# Side-chain swaps in a nanobody against an Arthrobacter STAS/SEC14 domain-containing protein

Target sequence: MGRVAGAVDAAAADISRSGDGIISVDLPRGAAFTDEVAVSTSSQLQVLSGGRPCRVLMRLKGVASISRMARSMLGRQTNASAIALVGESPVDRVIANFVLGAEPSDCPVRYFDSEPQALEWLERDNAA

Starting nanobody: QVQLQESGGGLVQPGGSLRLSCAASGDVSSILIMGWYRQSPGKQRELVATIISNGKTYHVYSVKGRFTISRENAKNAWYLQMNSLKPEDTGVYYCHAWFRGGGTSWGQGTQVTVSS

Co-folded model of the target and the binder:
């Protein structure tokens, strides 16, 4: 286990691993989840997990948009075994529905409006 | 199609250095992420480092400070500089590309042996 010594800032996601092995992904408020951010995030998840399956909590609050490539990479070009999307606004739900409805993923992906509920879901080892 | 070929492996003493090369041919511009993986005897293949299309790099903790991934655009080549080598770094090293739009490609591997 360990933290990733990733590239410094500039539209990069803030990625960290908890003691429970859940990896959290945060974007700056108002940010776009662009092609570049998606590629950087995928690389960091792979490094932080050591190339092994990992449970991911992704916070959508404040995310303004998600690119086509970022959408297609979610759950498919990561080592995620389960992804919880957490939001708090109608905009966050719209973004989540766009992600959930458009592409099959290699792992369960589910939206929550409650972070405690998302964490509980991830902790139950609900990966398919 | 993209073809990958590793080179630069060999036998080296503990504390020594090697530089691995990954030469790519074909539609190289489609590569979003290049990574180095290694497979030690009796173990699963594991990630060592990645470099993404904008040049940012990421290394697993066990090699941080000792290994450096890099690229040379003019030659369509990627490198893994390995310093302060330890016996546990012994294994077959592979380069691995992830492409825009999906898909991956592996090289054939190059052997690195760190032994006194």
């Amino acid at each position: 286990m360990g933290r990733v010594a990733g590239a410094v800032d500039a539209a990069a996601a803030d990625i960290s691993r908890s003691g429970d092995g859940i990896i959290s992904v945060d974007l700056p408020r108002g940010a776009a989840f662009t092609d570049e951010v998606a590629v950087s995030t995928s690389s960091q998840l792979q490094v932080l997990s050591g190339g092994r399956p990992c449970r991911v909590l992704m916070r959508l609050k404040g995310v303004a948009s998600i690119s086509r490539m970022a959408r297609s990479m979610l759950g498919r070009q990561t080592n995620a075994s389960a992804i919880a999307l957490v939001g708090e606004s109608p905009v966050d739900r719209v973004i989540a529905n766009f992600v959930l409805g458009a592409e099959p993923s290699d792992c369960p992906v589910r939206y929550f409006d409650s972070e405690p509920q998302a964490l509980e879901w991830l902790e139950r080892d609900n990966a398919a | 199609q993209v073809q990958l070929q590793e080179s630069g492996g060999g036998l080296v003493q503990p504390g020594g250095s090697l530089r691995l090369s990954c030469a790519a041919s074909g539609d190289v511009s489609s590569i979003l992420i290049m990574g180095w993986y290694r497979q030690s005897p009796g173990k699963q293949r594991e990630l060592v480092a990645t470099i993404i299309s904008n040049g940012k790099t990421y290394h697993v903790y066990s090699v941080k400070g000792r290994f450096t991934i890099s690229r040379e655009n003019a030659k369509n080549a990627w490198y893994l500089q390995m310093n302060s080598l330890k016996p546990e770094d012994t294994g077959v090293y592979y380069c691995h590309a992830w492409f825009r739009g999906g898909g991956t490609s592996w090289g054939q591997g190059t052997q690195v042996t760190v032994s006194s």

The site centred on a target helix bearing Val39, Ser40, Ser43, Gln46 and Val47, with Met69 and Gln77 nearby. The binder approached it with all three complementarity-determining regions (CDRs) and part of its framework. Numbering is sequential along each chain, without an antibody scheme. All structures and binding effects were computed, and none was measured.

## Step 1. Ile33→Val + Tyr58→Arg + Arg100→Ile

Following these swaps, the target was predicted to be bound far worse than by the starting design. No reliable complex emerged. Originally, Ile33 (CDR1) lay against target Val39, Tyr58 (CDR2) hydrogen-bonded to Ser40 and covered Ser43, Gln44 and Val47, and Arg100 (CDR3) grazed Met69. With all three changed together, none could be blamed individually.

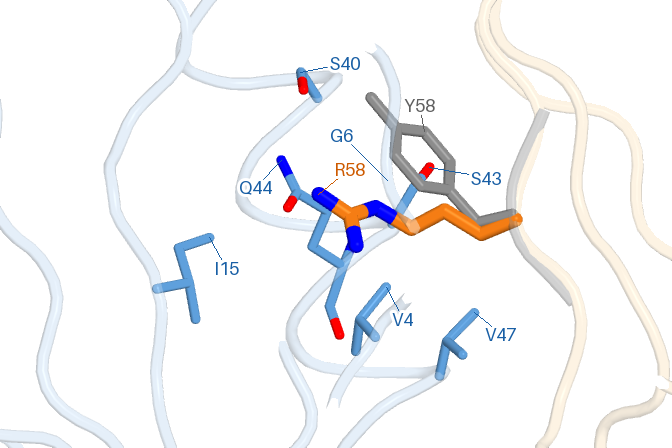
Tyr58→Arg overlaid on the earlier pose near Ser40, Ser43, Gln44 and Val47, with the old side chain gray, the new one orange and target residues blue. Dashes in these pictures mark polar contacts in a single prediction; only those that persist from model to model count as bonds in the text.

## Step 2. His59→Glu

Introduced into CDR2, His59→Glu left predicted affinity about the same. Both side chains only brushed target Val47, so the added negative charge probably had little to act on. The starting design was retained.

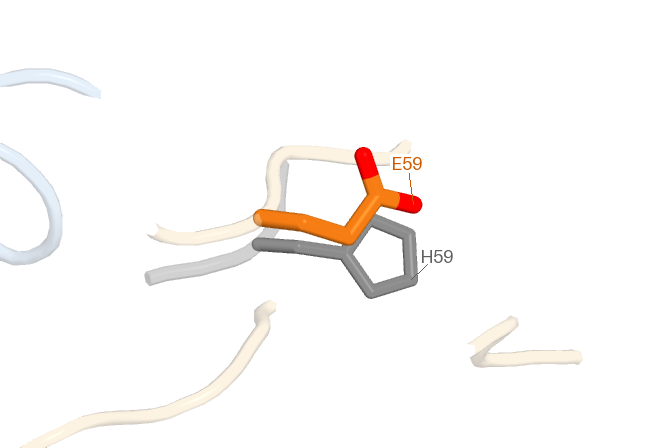
His59→Glu, with no target residue close enough to be drawn.

## Step 3. Leu32→Asn

With Leu32→Asn engineered into CDR1, the target was expected to find the binder a far looser partner. Leucine had rested against target Val39, whereas the variant could not be placed reliably. A polar amide is similar in size but probably made a poor neighbour for valine's methyl groups.

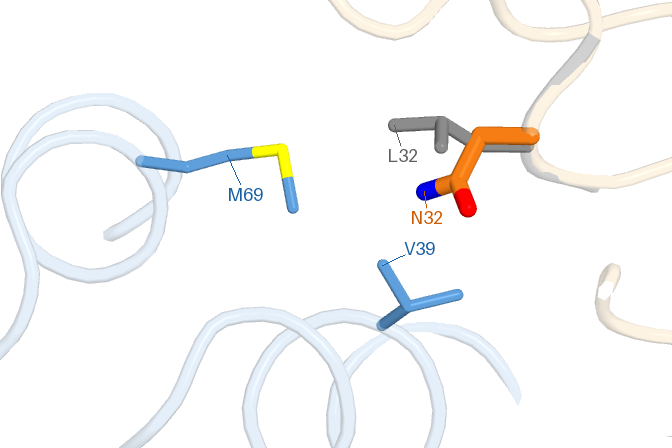
Leu32→Asn overlaid on the earlier pose near target Val39 and Met69.

## Step 4. Trp98→His

Swapping in Trp98→His in CDR3 produced a far weaker predicted binder. The tryptophan had lain against target Gln46 and Gln77, and without it the binding mode became uncertain. The smaller, rigid ring may have surrendered that surface without positioning a useful hydrogen bond.

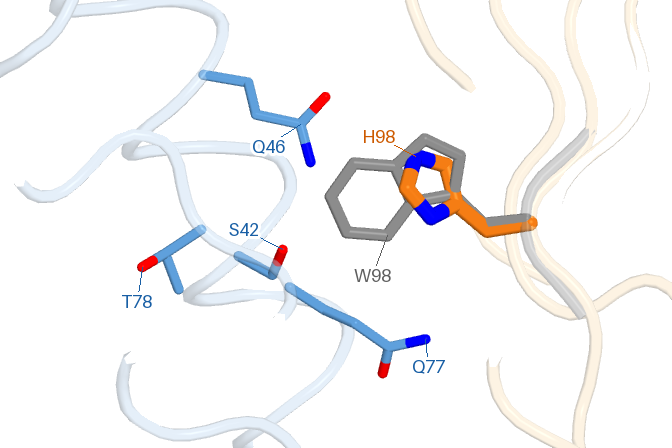
Trp98→His overlaid on the earlier pose near target Gln46 and Gln77.

## Step 5. Ile52→Thr

Following Ile52→Thr in CDR2, modelled binding was far worse, with no dependable docking. Isoleucine had fitted against target Val39 and Ser40. Threonine keeps the branch at the β-carbon but is shorter and polar, so it probably covered this patch less well.

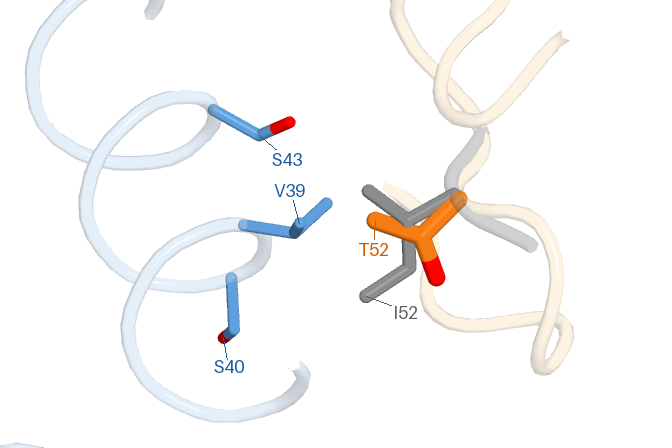
Ile52→Thr overlaid on the earlier pose near target Val39, Ser40 and Ser43.

## Step 6. Ile52→Arg + Asn54→Thr + Gly102→Val

Introduced together, these swaps severely compromised predicted affinity. The complex was no longer well defined. Asn54 (CDR2) and Gly102 (CDR3) had only skimmed target Glu36 and Gln77, respectively. Placing a long, charged arginine at position 52, beside target Val39, was the likeliest cause, although it was not tested alone.

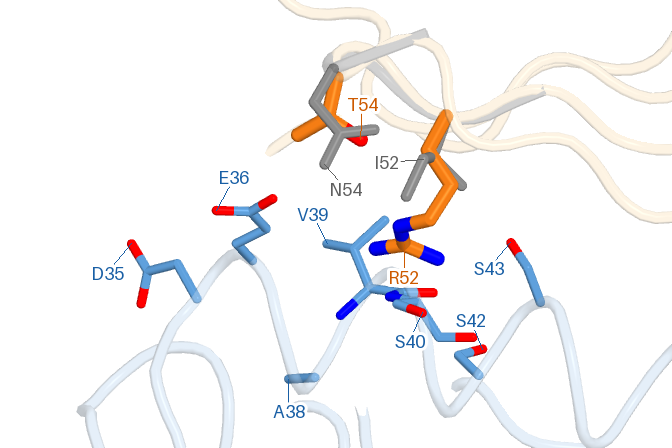
Ile52→Arg and Asn54→Thr overlaid on the earlier pose near target Glu36, Val39 and Ser40.

## Step 7. Ile52→Met + Tyr58→Phe + Arg100→Tyr

With these swaps, the target was predicted to find the binder a much looser partner. No convincing arrangement was found. Methionine lacked isoleucine's branched shape beside target Val39, phenylalanine lacked the hydroxyl for bonding to Ser40, and tyrosine replaced a marginal contact with Met69. Their effects could not be separated.

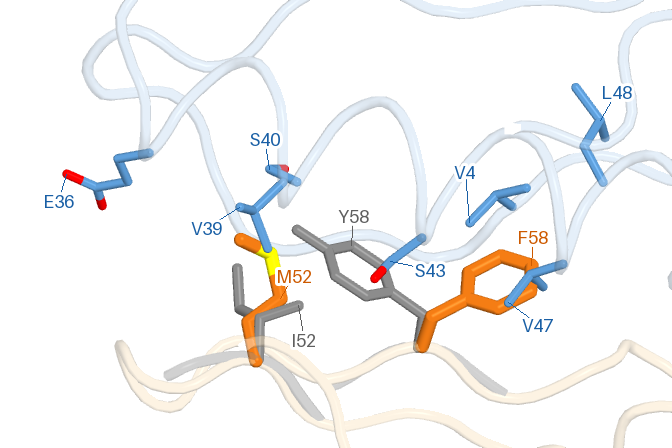
Tyr58→Phe and Ile52→Met overlaid on the earlier pose near target Val39, Ser40, Ser43 and Val47.

## Step 8. Trp98→Tyr

Swapping in Trp98→Tyr left the binder far weaker in the prediction. As with histidine, the fit against target Gln46 and Gln77 gave way to an uncertain pose. An aromatic ring alone was apparently insufficient to replace tryptophan, and the starting design remained the best design so far.

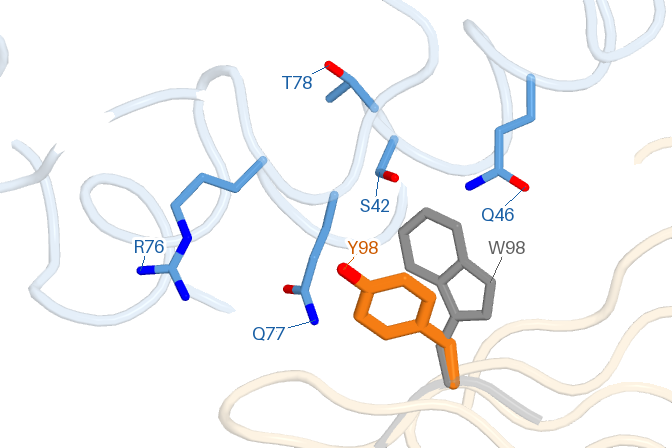
Trp98→Tyr overlaid on the earlier pose near target Gln46 and Gln77.

## Step 9. Thr57→Ala + Tyr58→Gly + Trp98→Gln

Following these swaps, the target was predicted to be bound better. Gln98 hydrogen-bonded to target Gln46, suggesting that a flexible amide could pair with a residue that tryptophan had only leaned on. Gly58 gave up tyrosine's bond to target Ser40 and its broad coverage of the helix, keeping just a faint contact with Val47. Position 57 (CDR2) had no consistent target contact before or after.

No single swap could be credited, but Tyr58 was evidently dispensable in this combination. All three were carried forward.

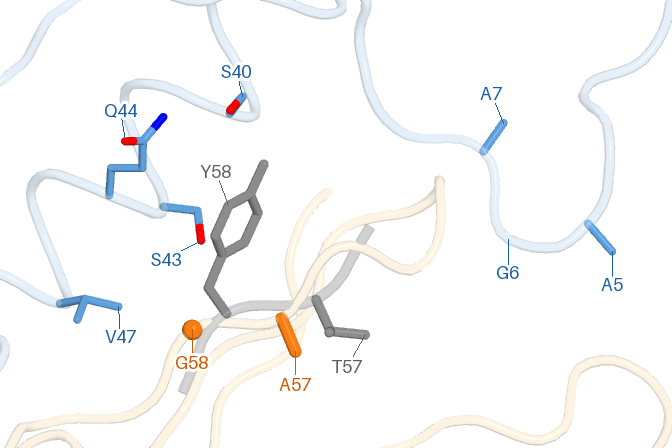
Tyr58→Gly and Thr57→Ala near target Ser40, Ser43, Gln44 and Val47.

## Step 10. Thr50→Val

Introduced into CDR2 of the new design, Thr50→Val sharply reduced predicted affinity. Threonine had hydrogen-bonded to target Ser43, and the variant could not be docked with confidence. Valine has nearly the same shape but no hydroxyl, which pointed to a need for hydrogen bonding here.

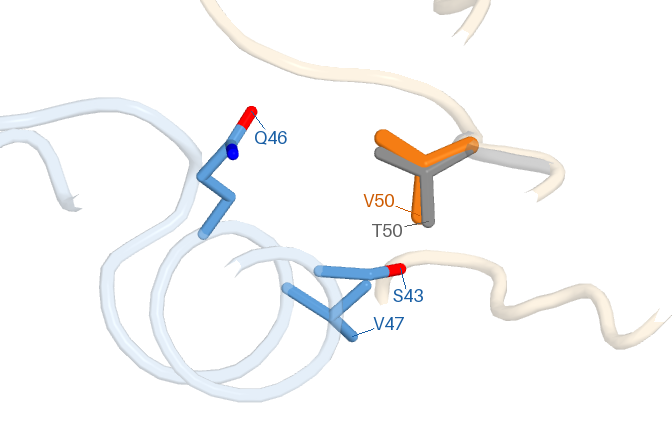
Thr50→Val overlaid on the earlier pose near target Ser43, Gln46 and Val47.

## Step 11. Leu32→Tyr

With Leu32→Tyr, the target was expected to find the binder far looser than the best design so far. Leucine now nestled against both Val39 and Met69 of the target, while tyrosine yielded no trustworthy complex. Its long, flat side chain may not have fitted that space.

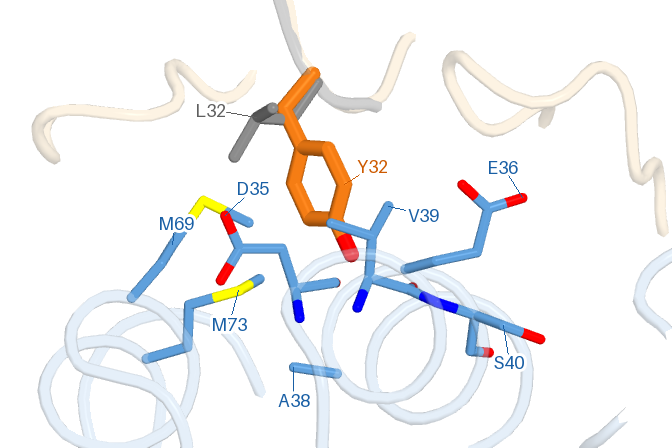
Leu32→Tyr overlaid on the earlier pose near target Val39, Met69 and Met73.

## Step 12. Ile52→Val

Swapping in Ile52→Val gave a much weaker predicted binder, with its placement in doubt. Valine is nonpolar and β-branched but one carbon shorter. The contact with target Val39 and Ser40 therefore seemed to need isoleucine's full reach, which threonine had also lacked.

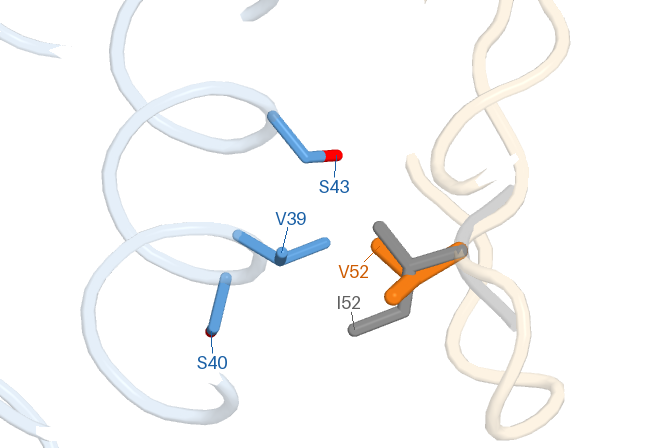
Ile52→Val near target Val39, Ser40 and Ser43.

## Step 13. Gln98→Ser

Following Gln98→Ser, the target was predicted to be bound worse. The hydrogen bond to target Gln46 disappeared, and serine made no lasting contact, probably because it was too short. This isolated swap supported a contribution from Gln98, which was kept.

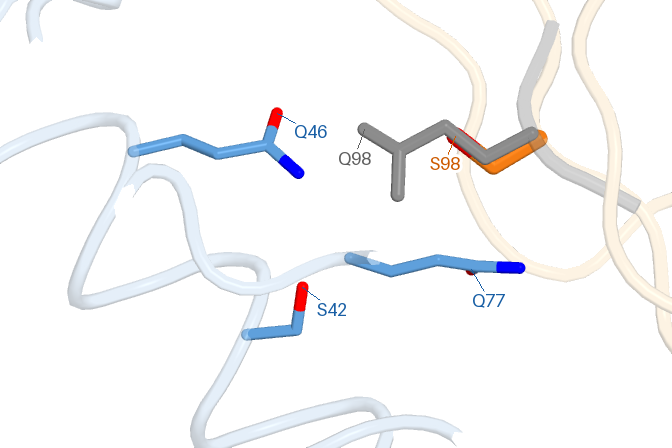
Gln98→Ser near target Ser42, Gln46 and Gln77.

## Step 14. Leu32→Phe

Introduced into the binder, Leu32→Phe greatly lowered computed affinity. Leucine's fit against target Val39 and Met69 was replaced by an unreliable pose. Since phenylalanine has no hydroxyl, ring shape or bulk probably explained the tyrosine result too.

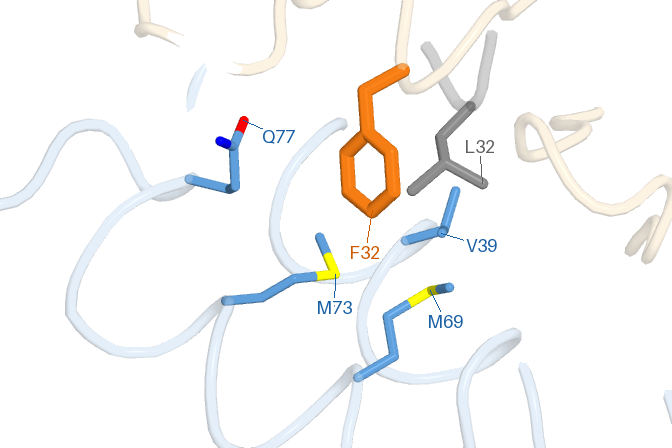
Leu32→Phe near target Val39, Met69, Met73 and Gln77.

## Step 15. Ile33→His

With Ile33→His, the target was predicted to find the binder a far looser partner. Isoleucine had been seated against target Val39, Ser42 and Ser43, and the variant had no clear binding mode. A flat, polar ring probably matched this part of the helix less well than a branched hydrocarbon.

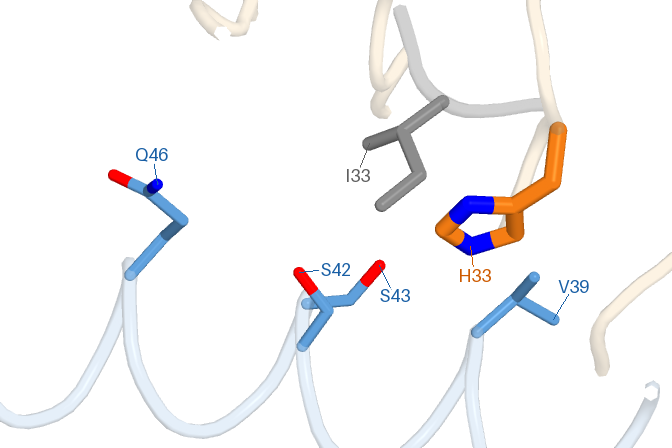
Ile33→His near target Val39, Ser42, Ser43 and Gln46.

## Step 16. Ile52→Leu

Swapping in Ile52→Leu made the modelled binder far weaker and its position uncertain. Leucine has the same atoms as isoleucine but branches one carbon farther out. The fit against target Val39 and Ser40 thus appeared to depend on exact shape as well as size.

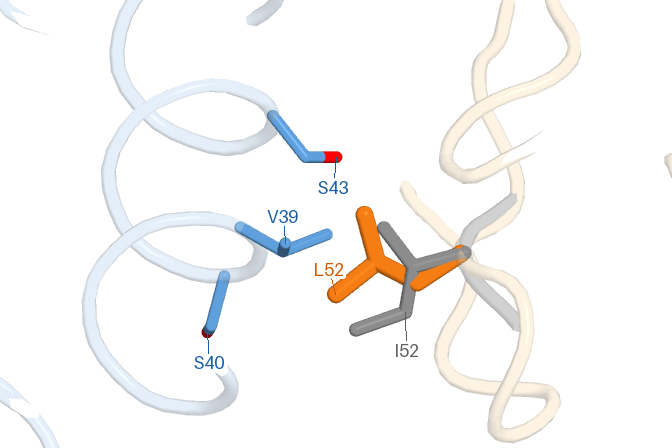
Ile52→Leu overlaid on the earlier pose near target Val39, Ser40 and Ser43.

## Step 17. Phe99→Leu

Following Phe99→Leu in CDR3, predicted binding was better than for the best design so far. Phe99 had formed a backbone hydrogen bond to target Gln77, whereas Leu99 made only a light contact with it. The contacts did not explain the gain. The swap was carried forward.

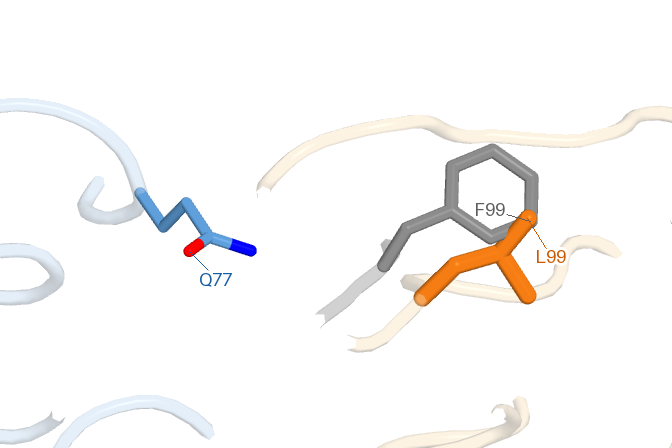
Phe99→Leu beside target Gln77.

## Step 18. Thr50→Asn

Introduced into that design, Thr50→Asn improved predicted affinity and was kept. Threonine had hydrogen-bonded to target Ser43 and rested against Val47. Asparagine instead lay against Ser43, bonded to its backbone and also bonded to target Gln46. An amide can both donate and accept hydrogen bonds, and this bridging probably outweighed the loss of the Val47 contact and of one between binder Leu47 and target Gly51.

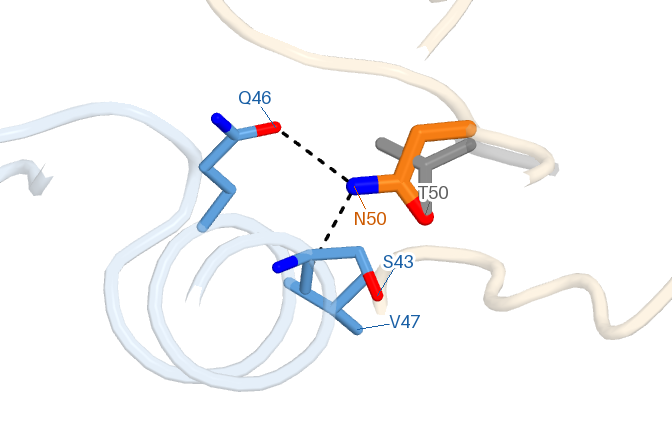
Thr50→Asn near target Ser43, Gln46 and Val47.

## The final design and what the target wants

The best design overall carried Thr50→Asn + Thr57→Ala + Tyr58→Gly + Trp98→Gln + Phe99→Leu. It was predicted to bind far better than the starting nanobody, through a confidently modelled interface.

Final sequence: QVQLQESGGGLVQPGGSLRLSCAASGDVSSILIMGWYRQSPGKQRELVANIISNGKAGHVYSVKGRFTISRENAKNAWYLQMNSLKPEDTGVYYCHAQLRGGGTSWGQGTQVTVSS

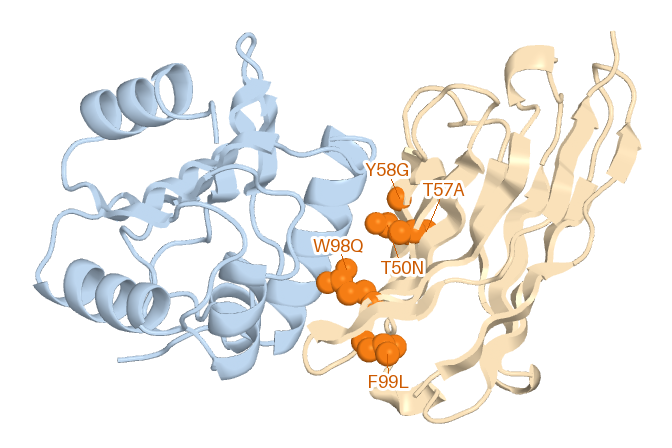
The whole final complex, with the target pale blue, the binder pale orange and side chains that differ from the start as orange spheres.

The predictions favored branched aliphatic side chains around target Val39. Binder Leu32 reached on to Met69, Ile33 to Ser42 and Ser43, and Ile52 to Ser40. Every variant altering these positions fared far worse, even with valine or leucine at 52.

Around target Ser43, Gln46 and Gln77, the predictions favored amides of suitable length. Binder Asn50 and Gln98 both hydrogen-bonded to Gln46, and Gln98 also bonded to the backbone of Gln77. Leucine was preferred over phenylalanine at 99, and its backbone bonded to Gln77 in the final model. Framework Leu47, never varied, lay against target Gln46, Val47 and Gly50, with a backbone hydrogen bond to Gly50. Position 58 needed no large side chain in this design.

The choices the predictions disfavored were polar or aromatic residues at binder position 32, histidine at 33, any tested departure from isoleucine at 52, a nonpolar valine at 50, and serine, histidine or tyrosine at 98.